Student: What surface of the target does the binder cover?

Tutor: The target is a cytotoxin from unclassified Candidatus Aminicenantes, possibly just one domain of it. The minibinder lies along an exposed strand near the N-terminus and against the neighboring helices, where leucines and alanines sit among lysines and arginines.

Student: Here are the starting sequences.

Target: MRSKEPLKLTLTERFKKSALELGPEERAKLKKQIGLLAADPRHPSLRVKKIKGTGSIFEARVDRDIRFTFEFGGRYEIILRVVGPHDPTLKKP

Binder: EEEEEEEEEEEKRGKKNRKKLRKKYEKKGLPKKVDKLEKFLKNTKIFLLSEEDAIFLFKLFFGNQ

Predicted complex (target, then binder):
């Protein structure tokens, strides 16, 4: 990471509110996955996919039930949008 | 650039929030949490996080104790 250009991570208010609804185990997994995203957005554990029907929104995996969404704010910025259970999160990403 | 002025103001706000949280943990007698806070904030330089977002993530991940 220090030998590469740093990524800017921005949290929306929607992401912050949704993250507070997670339990402790889910928060620990989210912490791990955010770290992986910073190091390598293509890491297989993240299972990053563009959400069909959106021009710029991606999903990533926290665990079997929990997803978060993000978009790129440019070449070196990731904007976290929301985290939560699979269906509601992907229905309104 | 105008971006430098905004970054300075955001940094000032974050430093104020950090001092408040540190004092809170010191008043509660939680020295291990003060150490965790300082280590976490030092490590956020891997991401370019605002101080406010860094404090939010610390509280989210290391919890209310």
């Amino acid at each position: 990471m220090r030998s590469k250009e740093p990524l800017k991570l921005t949290l929306t208010e929607r992401f912050k509110k949704s993250a507070l609804e997670l339990g402790p185990e889910e928060r620990a997994k989210l912490k791990k996955q955010i770290g992986l995203l910073a190091a390598d957005p293509r890491h297989p554990s993240l299972r990053v996919k563009k959400i069909k029907g959106t021009g710029s929104i991606f999903e990533a995996r926290v665990d079997r039930d929990i997803r978060f969404t993000f978009e790129f704010g440019g070449r070196y910025e990731i904007i976290l949008r929301v985290v939560g259970p699979h269906d509601p999160t992907l229905k309104k990403p | 650039e105008e971006e430098e002025e905004e970054e300075e103001e955001e940094e000032k706000r974050g430093k104020k929030n950090r001092k408040k949280l540190r004092k809170k943990y010191e008043k509660k007698g939680l020295p291990k949490k003060v150490d965790k806070l300082e280590k976490f904030l030092k490590n956020t330089k891997i991401f370019l996080l605002s101080e406010e977002d860094a404090i939010f993530l610390f509280k989210l991940f290391f919890g209310n104790q």

What holds them together?

Tutor: Every structure and every change in binding here comes from a computer prediction, with nothing measured at the bench. In the binder's loop, L48 pairs backbones with target L7 and L9, flanked by F47 and L49. On the binder's third helix, D53 hydrogen-bonds to the backbone of target L11 and forms a salt bridge with K16. Binder F56, L57, L60, F61 and F62 cover a patch running from target L11 to K31.

Student: Each round makes substitutions in the current lead, which for now is the starting binder. What happens with F47M and L60F?

Tutor: The pair is predicted to be tolerated, with no real change, so the lead stays. In the loop, M47 trades packing against target L7, L9 and A38 for contact with P6 and a backbone bond to L7. F60 keeps target A19, L20 and R27 and reaches L30, which binder F61 gives up. Those exchanges may simply cancel.

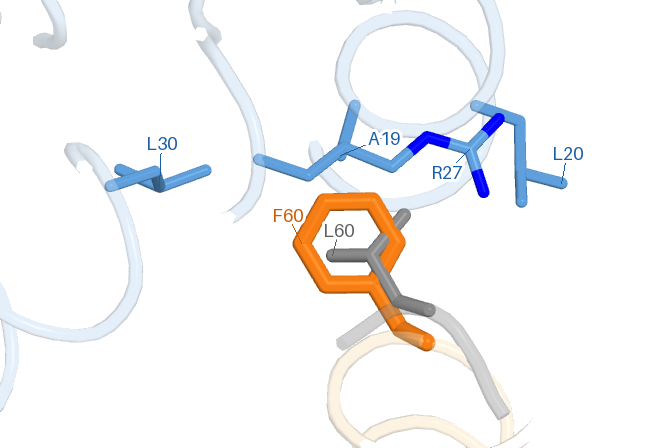
L60F beside target A19, L20, R27 and L30, with the old side chain gray, the new one orange and target residues blue. Only one of the repeated predictions is pictured each time, with dashes for its possible hydrogen bonds; the text follows the consensus of the predictions, so the two can differ.

Student: What about F47L, L60V, F61K and F62Y?

Tutor: The modelled interaction gets weaker, and no reliable pose emerges. Binder L60 and F61 normally lie against the target's helices, so a shorter valine and a lysine near positive R27 and K31 could both hurt. Four simultaneous substitutions leave the cause open.

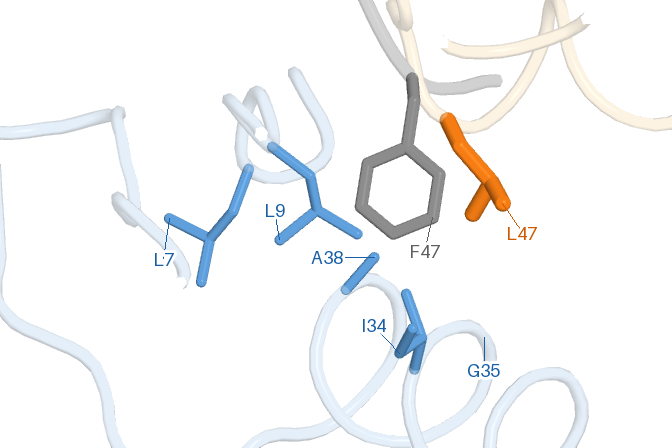
F47L with target L7, L9, I34, G35 and A38.

Student: And F47I with D53F?

Tutor: That is a poorer predicted binder, with an uncertain placement. Phenylalanine cannot reproduce binder D53's hydrogen bond to target L11 or its salt bridge to K16. That loss is a plausible cause, though the loop substitution may contribute.

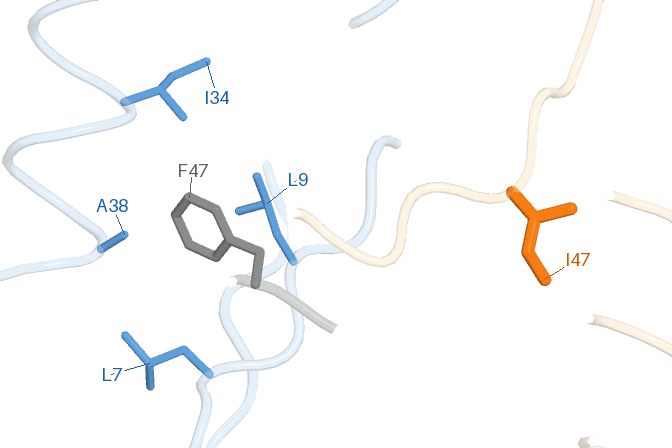
F47I laid onto the earlier pose, near target L7, L9, I34 and A38.

Student: How do I46V and L48M fare?

Tutor: Predicted binding is essentially unchanged, and neither is kept. M48 preserves the backbone pairing with target L7 and L9 and still rests on K8. Binder position 46 only grazes the target with either side chain.

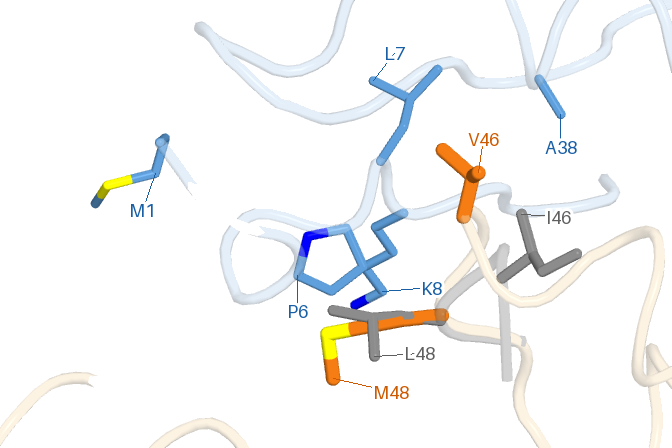
L48M and I46V near target P6, L7, K8 and A38.

Student: Suppose the round brings I46W, L48W, D53L and F62W.

Tutor: Together they are predicted to destabilize the complex, and the model cannot settle on an arrangement. Tryptophans may crowd the loop where it meets the target strand, while leucine removes the polar links from binder D53 to target L11 and K16.

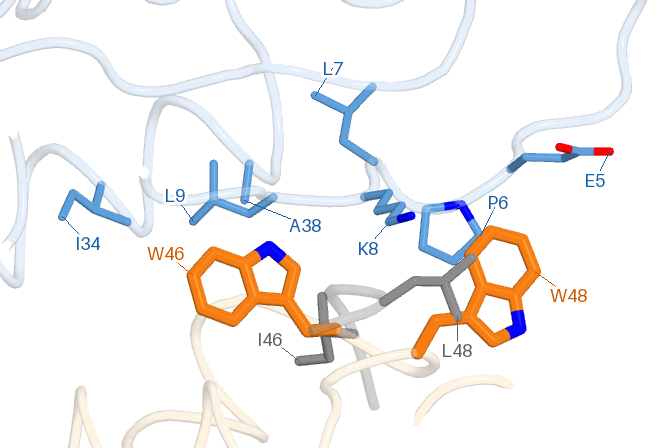
L48W and I46W around target P6, L7, K8, L9 and I34.

Student: What follows from L49V, D53G, L57K and L60F?

Tutor: This set is computed to be unfavorable, leaving no trustworthy pose. L60F appeared in a tolerated pair, so suspicion falls more on the others. They shorten the binder's contact with target L9, remove the aspartate and put a charge where leucine met target L11.

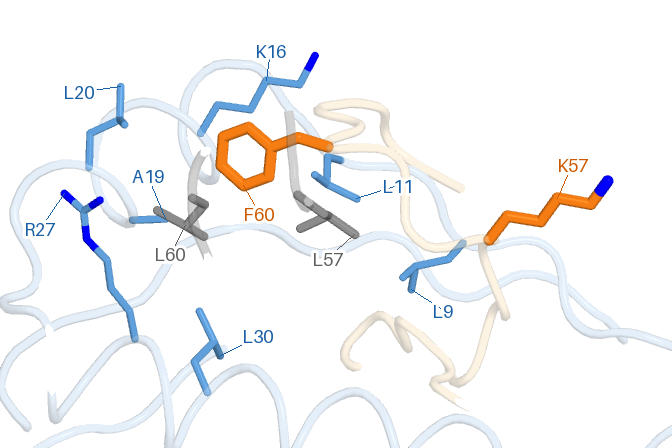
L60F and L57K laid onto the earlier pose, with target L9, L11, K16, L20 and R27.

Student: What do T44A and L48R do?

Tutor: The modelled interaction gets stronger, and this becomes the current lead. R48 hydrogen-bonds to the backbone of target P6 and lies along P6, L7 and K8. The old leucine's backbone pairing goes, but binder F47 now bonds to target L9. Position 44 makes no steady contact either way, so arginine, with its long stem and hydrogen-bonding tip, is the likelier contributor.

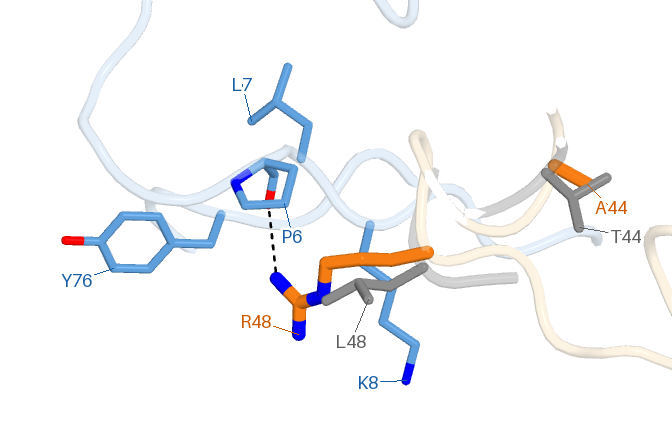
L48R and T44A with target P6, L7, K8 and Y76.

Student: From there, how about F47Q and L60E?

Tutor: They are predicted to be severely damaging, with no dependable pose. In the lead, binder F47 touches target A38, and L60 sits against A19, L20 and R27. Both become polar, and burying a glutamate on that greasy helical patch could be especially costly.

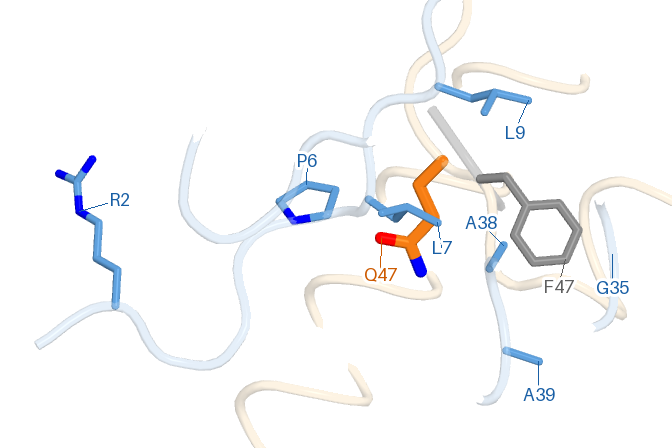
F47Q among target P6, L7, L9, G35 and A38.

Student: And R48E, F56A, L60Y and F62H?

Tutor: The result is a far poorer predicted binder that the model cannot place with confidence. The charge at binder position 48 reverses, and alanine removes the ring covering target L11, K16 and L20. Either might matter, as might the two new polar rings.

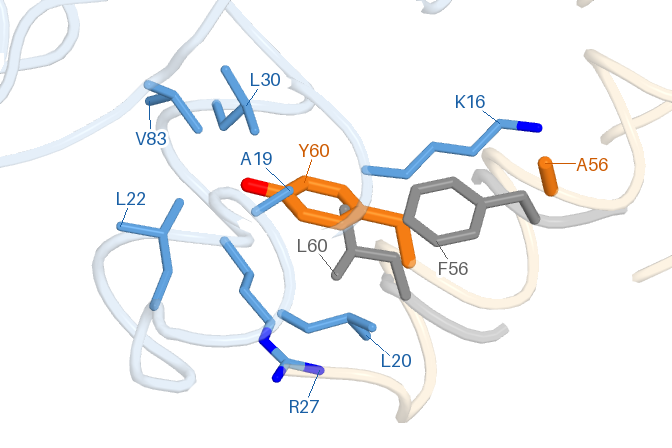
L60Y and F56A laid onto the earlier pose, near target K16, A19, L20, R27 and L30.

Student: What is the prediction for R48K with F56L?

Tutor: The modelled interaction gets much weaker, and the pose becomes unreliable. Lysine keeps the charge but lacks arginine's broad tip, which may matter at target P6. Leucine stays hydrophobic but offers less surface to target L11 and L20. Conservative substitutions can evidently be costly, though this pair does not reveal which one is responsible.

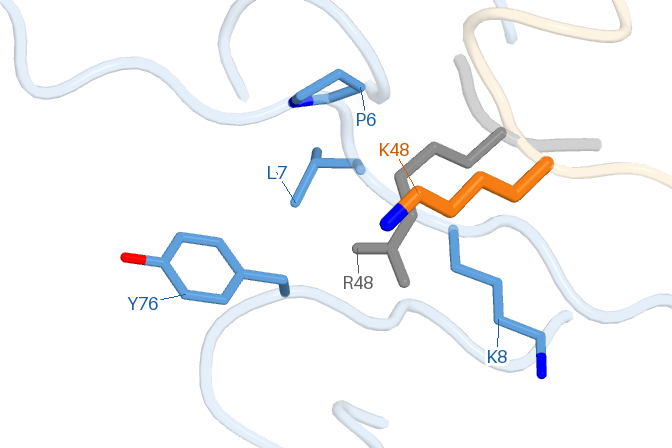
R48K beside target P6, L7, K8 and Y76.

Student: How does the binder respond to F47E, R48D, F61L and F62V?

Tutor: The combination is computed to be highly unfavorable, with no clear binding geometry. Aspartate cannot span target P6 to K8 as binder R48 does, and two rings near target K31 give way to smaller side chains. No single substitution can be blamed.

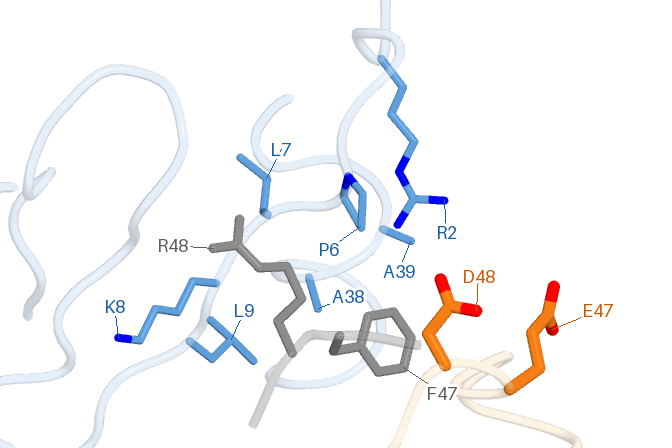
R48D and F47E laid onto the earlier pose, with target P6, L7, K8, L9 and A38.

Student: What comes of F40W and E52S?

Tutor: They are predicted to stabilize the complex, and both carry forward. On the binder's second helix, F40 had no steady contact, whereas W40 lies against target K31, I34 and G35 and hydrogen-bonds to K31's backbone. Tryptophan's larger ring and NH group may explain this, since S52 only brushes target K16.

The pose also shifts. Binder A44 meets target G35 and I46 settles against L9 and A38, while F47 loses its hold on L9 and A38.

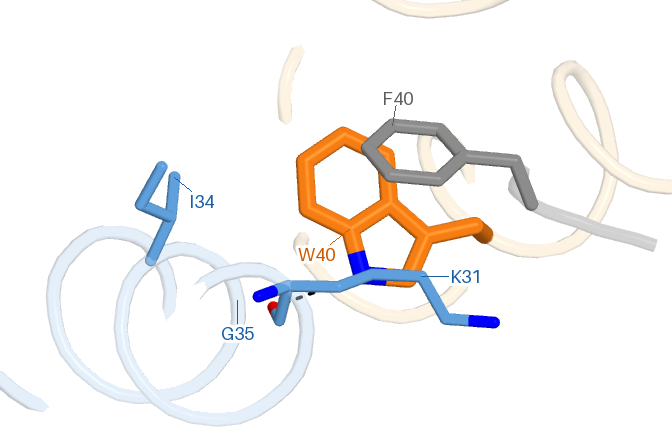
F40W with target K31, I34 and G35, the old binder laid onto the new pose.

Student: Then what about E6R and L60S?

Tutor: Predicted binding gets far weaker, with no convincing pose. Binder E6 has no steady target contact, while L60 rests on target A19 and R27. A small polar serine probably leaves that patch poorly covered, although arginine's added positive charge could also count.

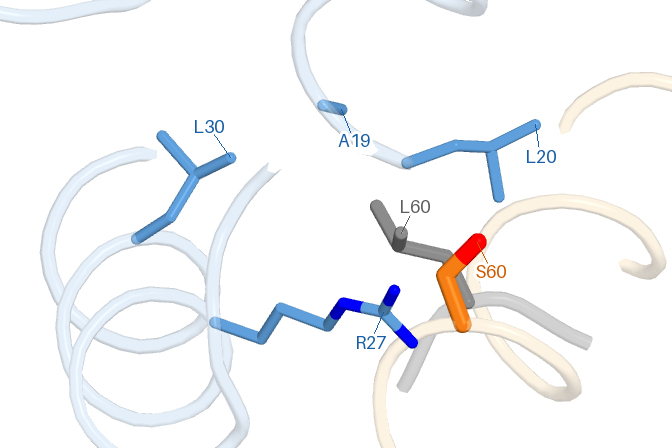
L60S near target A19, L20, R27 and L30.

Student: How do E7I and A54L turn out?

Tutor: They give a much better predicted binder, which takes over as the current lead. On the binder's first helix, E7 sat close to the like-charged target E5. Isoleucine removes that apparent repulsion and nestles against target P6 and Y76. Binder E10 gains a salt bridge to target K8, and binder E11 and R48 gain contact with P6. L54 has no steady target contact, so any benefit from it is presumably indirect.

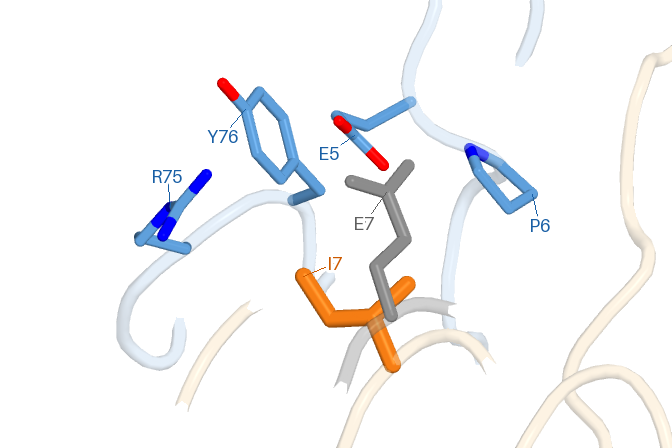
E7I with target E5, P6, R75 and Y76, the old binder laid onto the new pose.

Student: What about E3D and K45G?

Tutor: This pair is predicted to be advantageous and is kept. Binder E3 already touched target R75, and the shorter aspartate adds a salt bridge to it. Position 45 bonds to target L7 through its backbone with either residue. The bridge may account for the gain, but glycine's flexibility could help too.

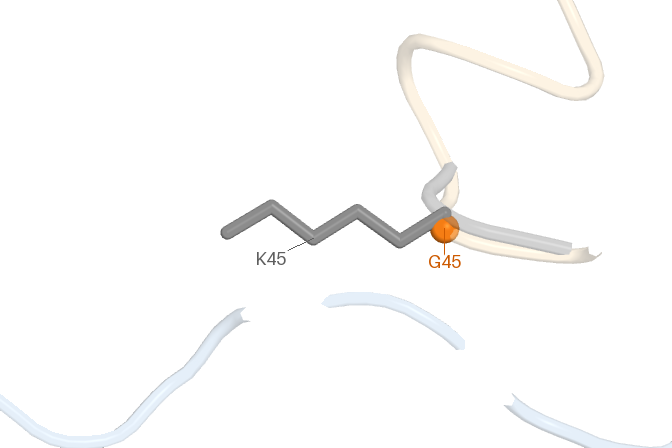
K45G, with no target residue close enough to be drawn.

Student: What happens with A44L, G45Y, F56Y and F61E?

Tutor: They are predicted to destabilize the complex greatly, despite some new contacts. L44 still meets target G35, Y45 spreads over the target's N-terminal residues, and Y56 bonds to K16's backbone but loses A19. E61 forms a salt bridge with target K31 while giving up R27, L30 and I34. Binder D3 also loses target R75, and W40 loses its hydrogen bond. Those losses seem to outweigh the additions.

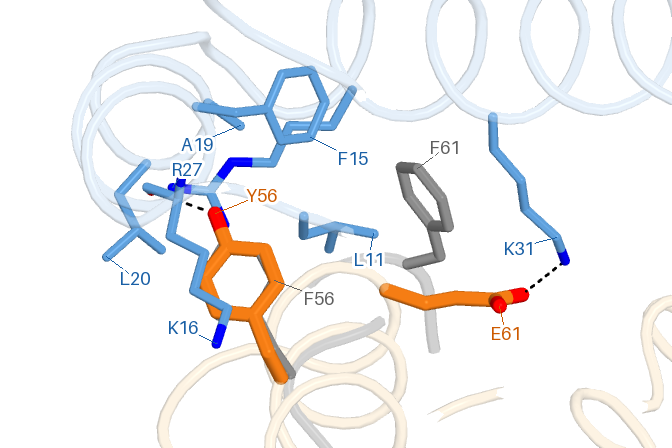
F56Y and F61E with target L11, K16, A19, L20, R27 and K31.

Student: And E11A, L37F, L49M and F61L?

Tutor: The set is computed to be favorable and becomes the current lead. The contacts do not explain why. Binder A11 has less contact with target P6, F37 makes no steady contact, M49 meets target L9 as leucine did, and L61 retains only K31. It does suggest that position 61 can manage without a ring.

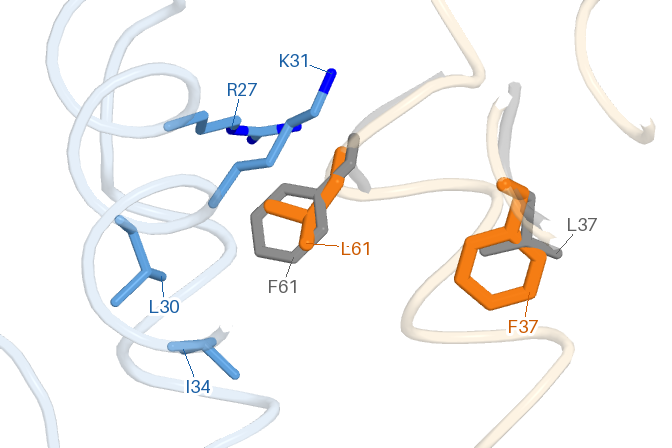
F61L and L37F near target R27, L30, K31 and I34.

Student: What do D35K and F47E change?

Tutor: They are predicted to be tolerated without real gain, so the lead stands. Binder position 35 has no steady target contact. E47 touches target P6 and bonds to L7's backbone just as phenylalanine does, suggesting that in this pose the main chain matters more than the side chain.

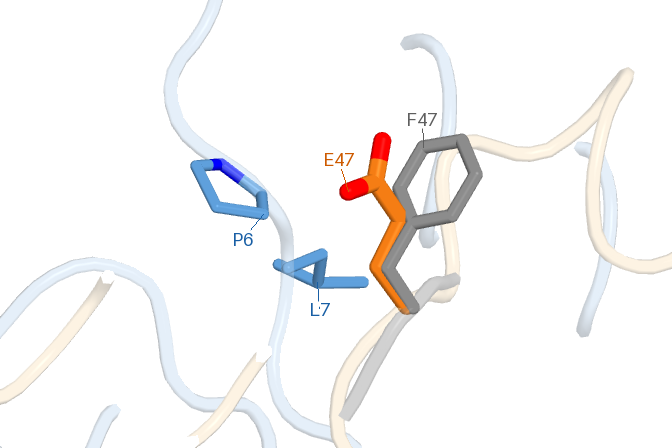
F47E beside target P6 and L7.

Student: Which design is best overall?

Tutor: The lead that emerges from E11A, L37F, L49M and F61L is a far better predicted binder than the start, with a confidently modelled interface. It also carries T44A, L48R, F40W, E52S, E7I, A54L, E3D and K45G.

Its sequence is: EEDEEEIEEEAKRGKKNRKKLRKKYEKKGLPKKVDKFEKWLKNAGIFRMSESDLIFLFKLLFGNQ

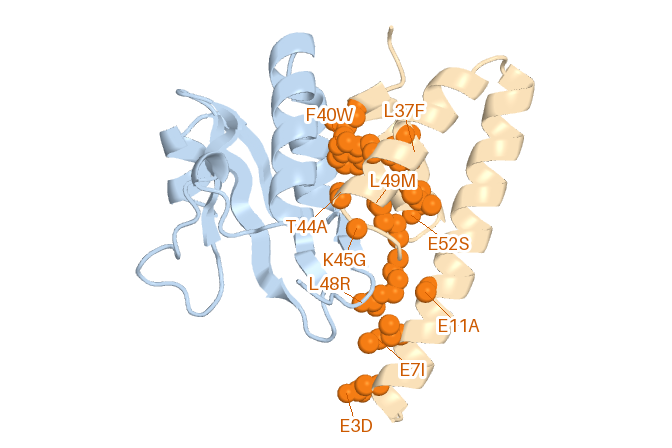
The whole final complex, with the target pale blue, the binder pale orange and side chains that differ from the start as orange spheres.

Student: So what does this target want from a binder?

Tutor: The predictions favor a loop that pairs backbones with target L7 and L9. Arginine suits binder position 48, where it ends up hydrogen-bonding to the backbones of target P6, R75 and Y76. Hydrophobic residues at 46 and 49 cover target L9, while 47 is more permissive.

Along the target's helices, they favor binder W40 against K31, I34 and G35, and D53 linking L11 and K16. Beside these sit phenylalanine at 56 and leucine-sized or larger hydrophobic side chains at 57 and 60 to 62. The binder's first helix does best with isoleucine at 7 against target P6, and acids at 3 and 10 facing target R75 and K8.

They argue against an acid near target E5, against losing binder D53, F56 or R48, and against small or charged residues at 60 or a charge at 61. Since every round combines substitutions, these preferences for individual positions remain inferences.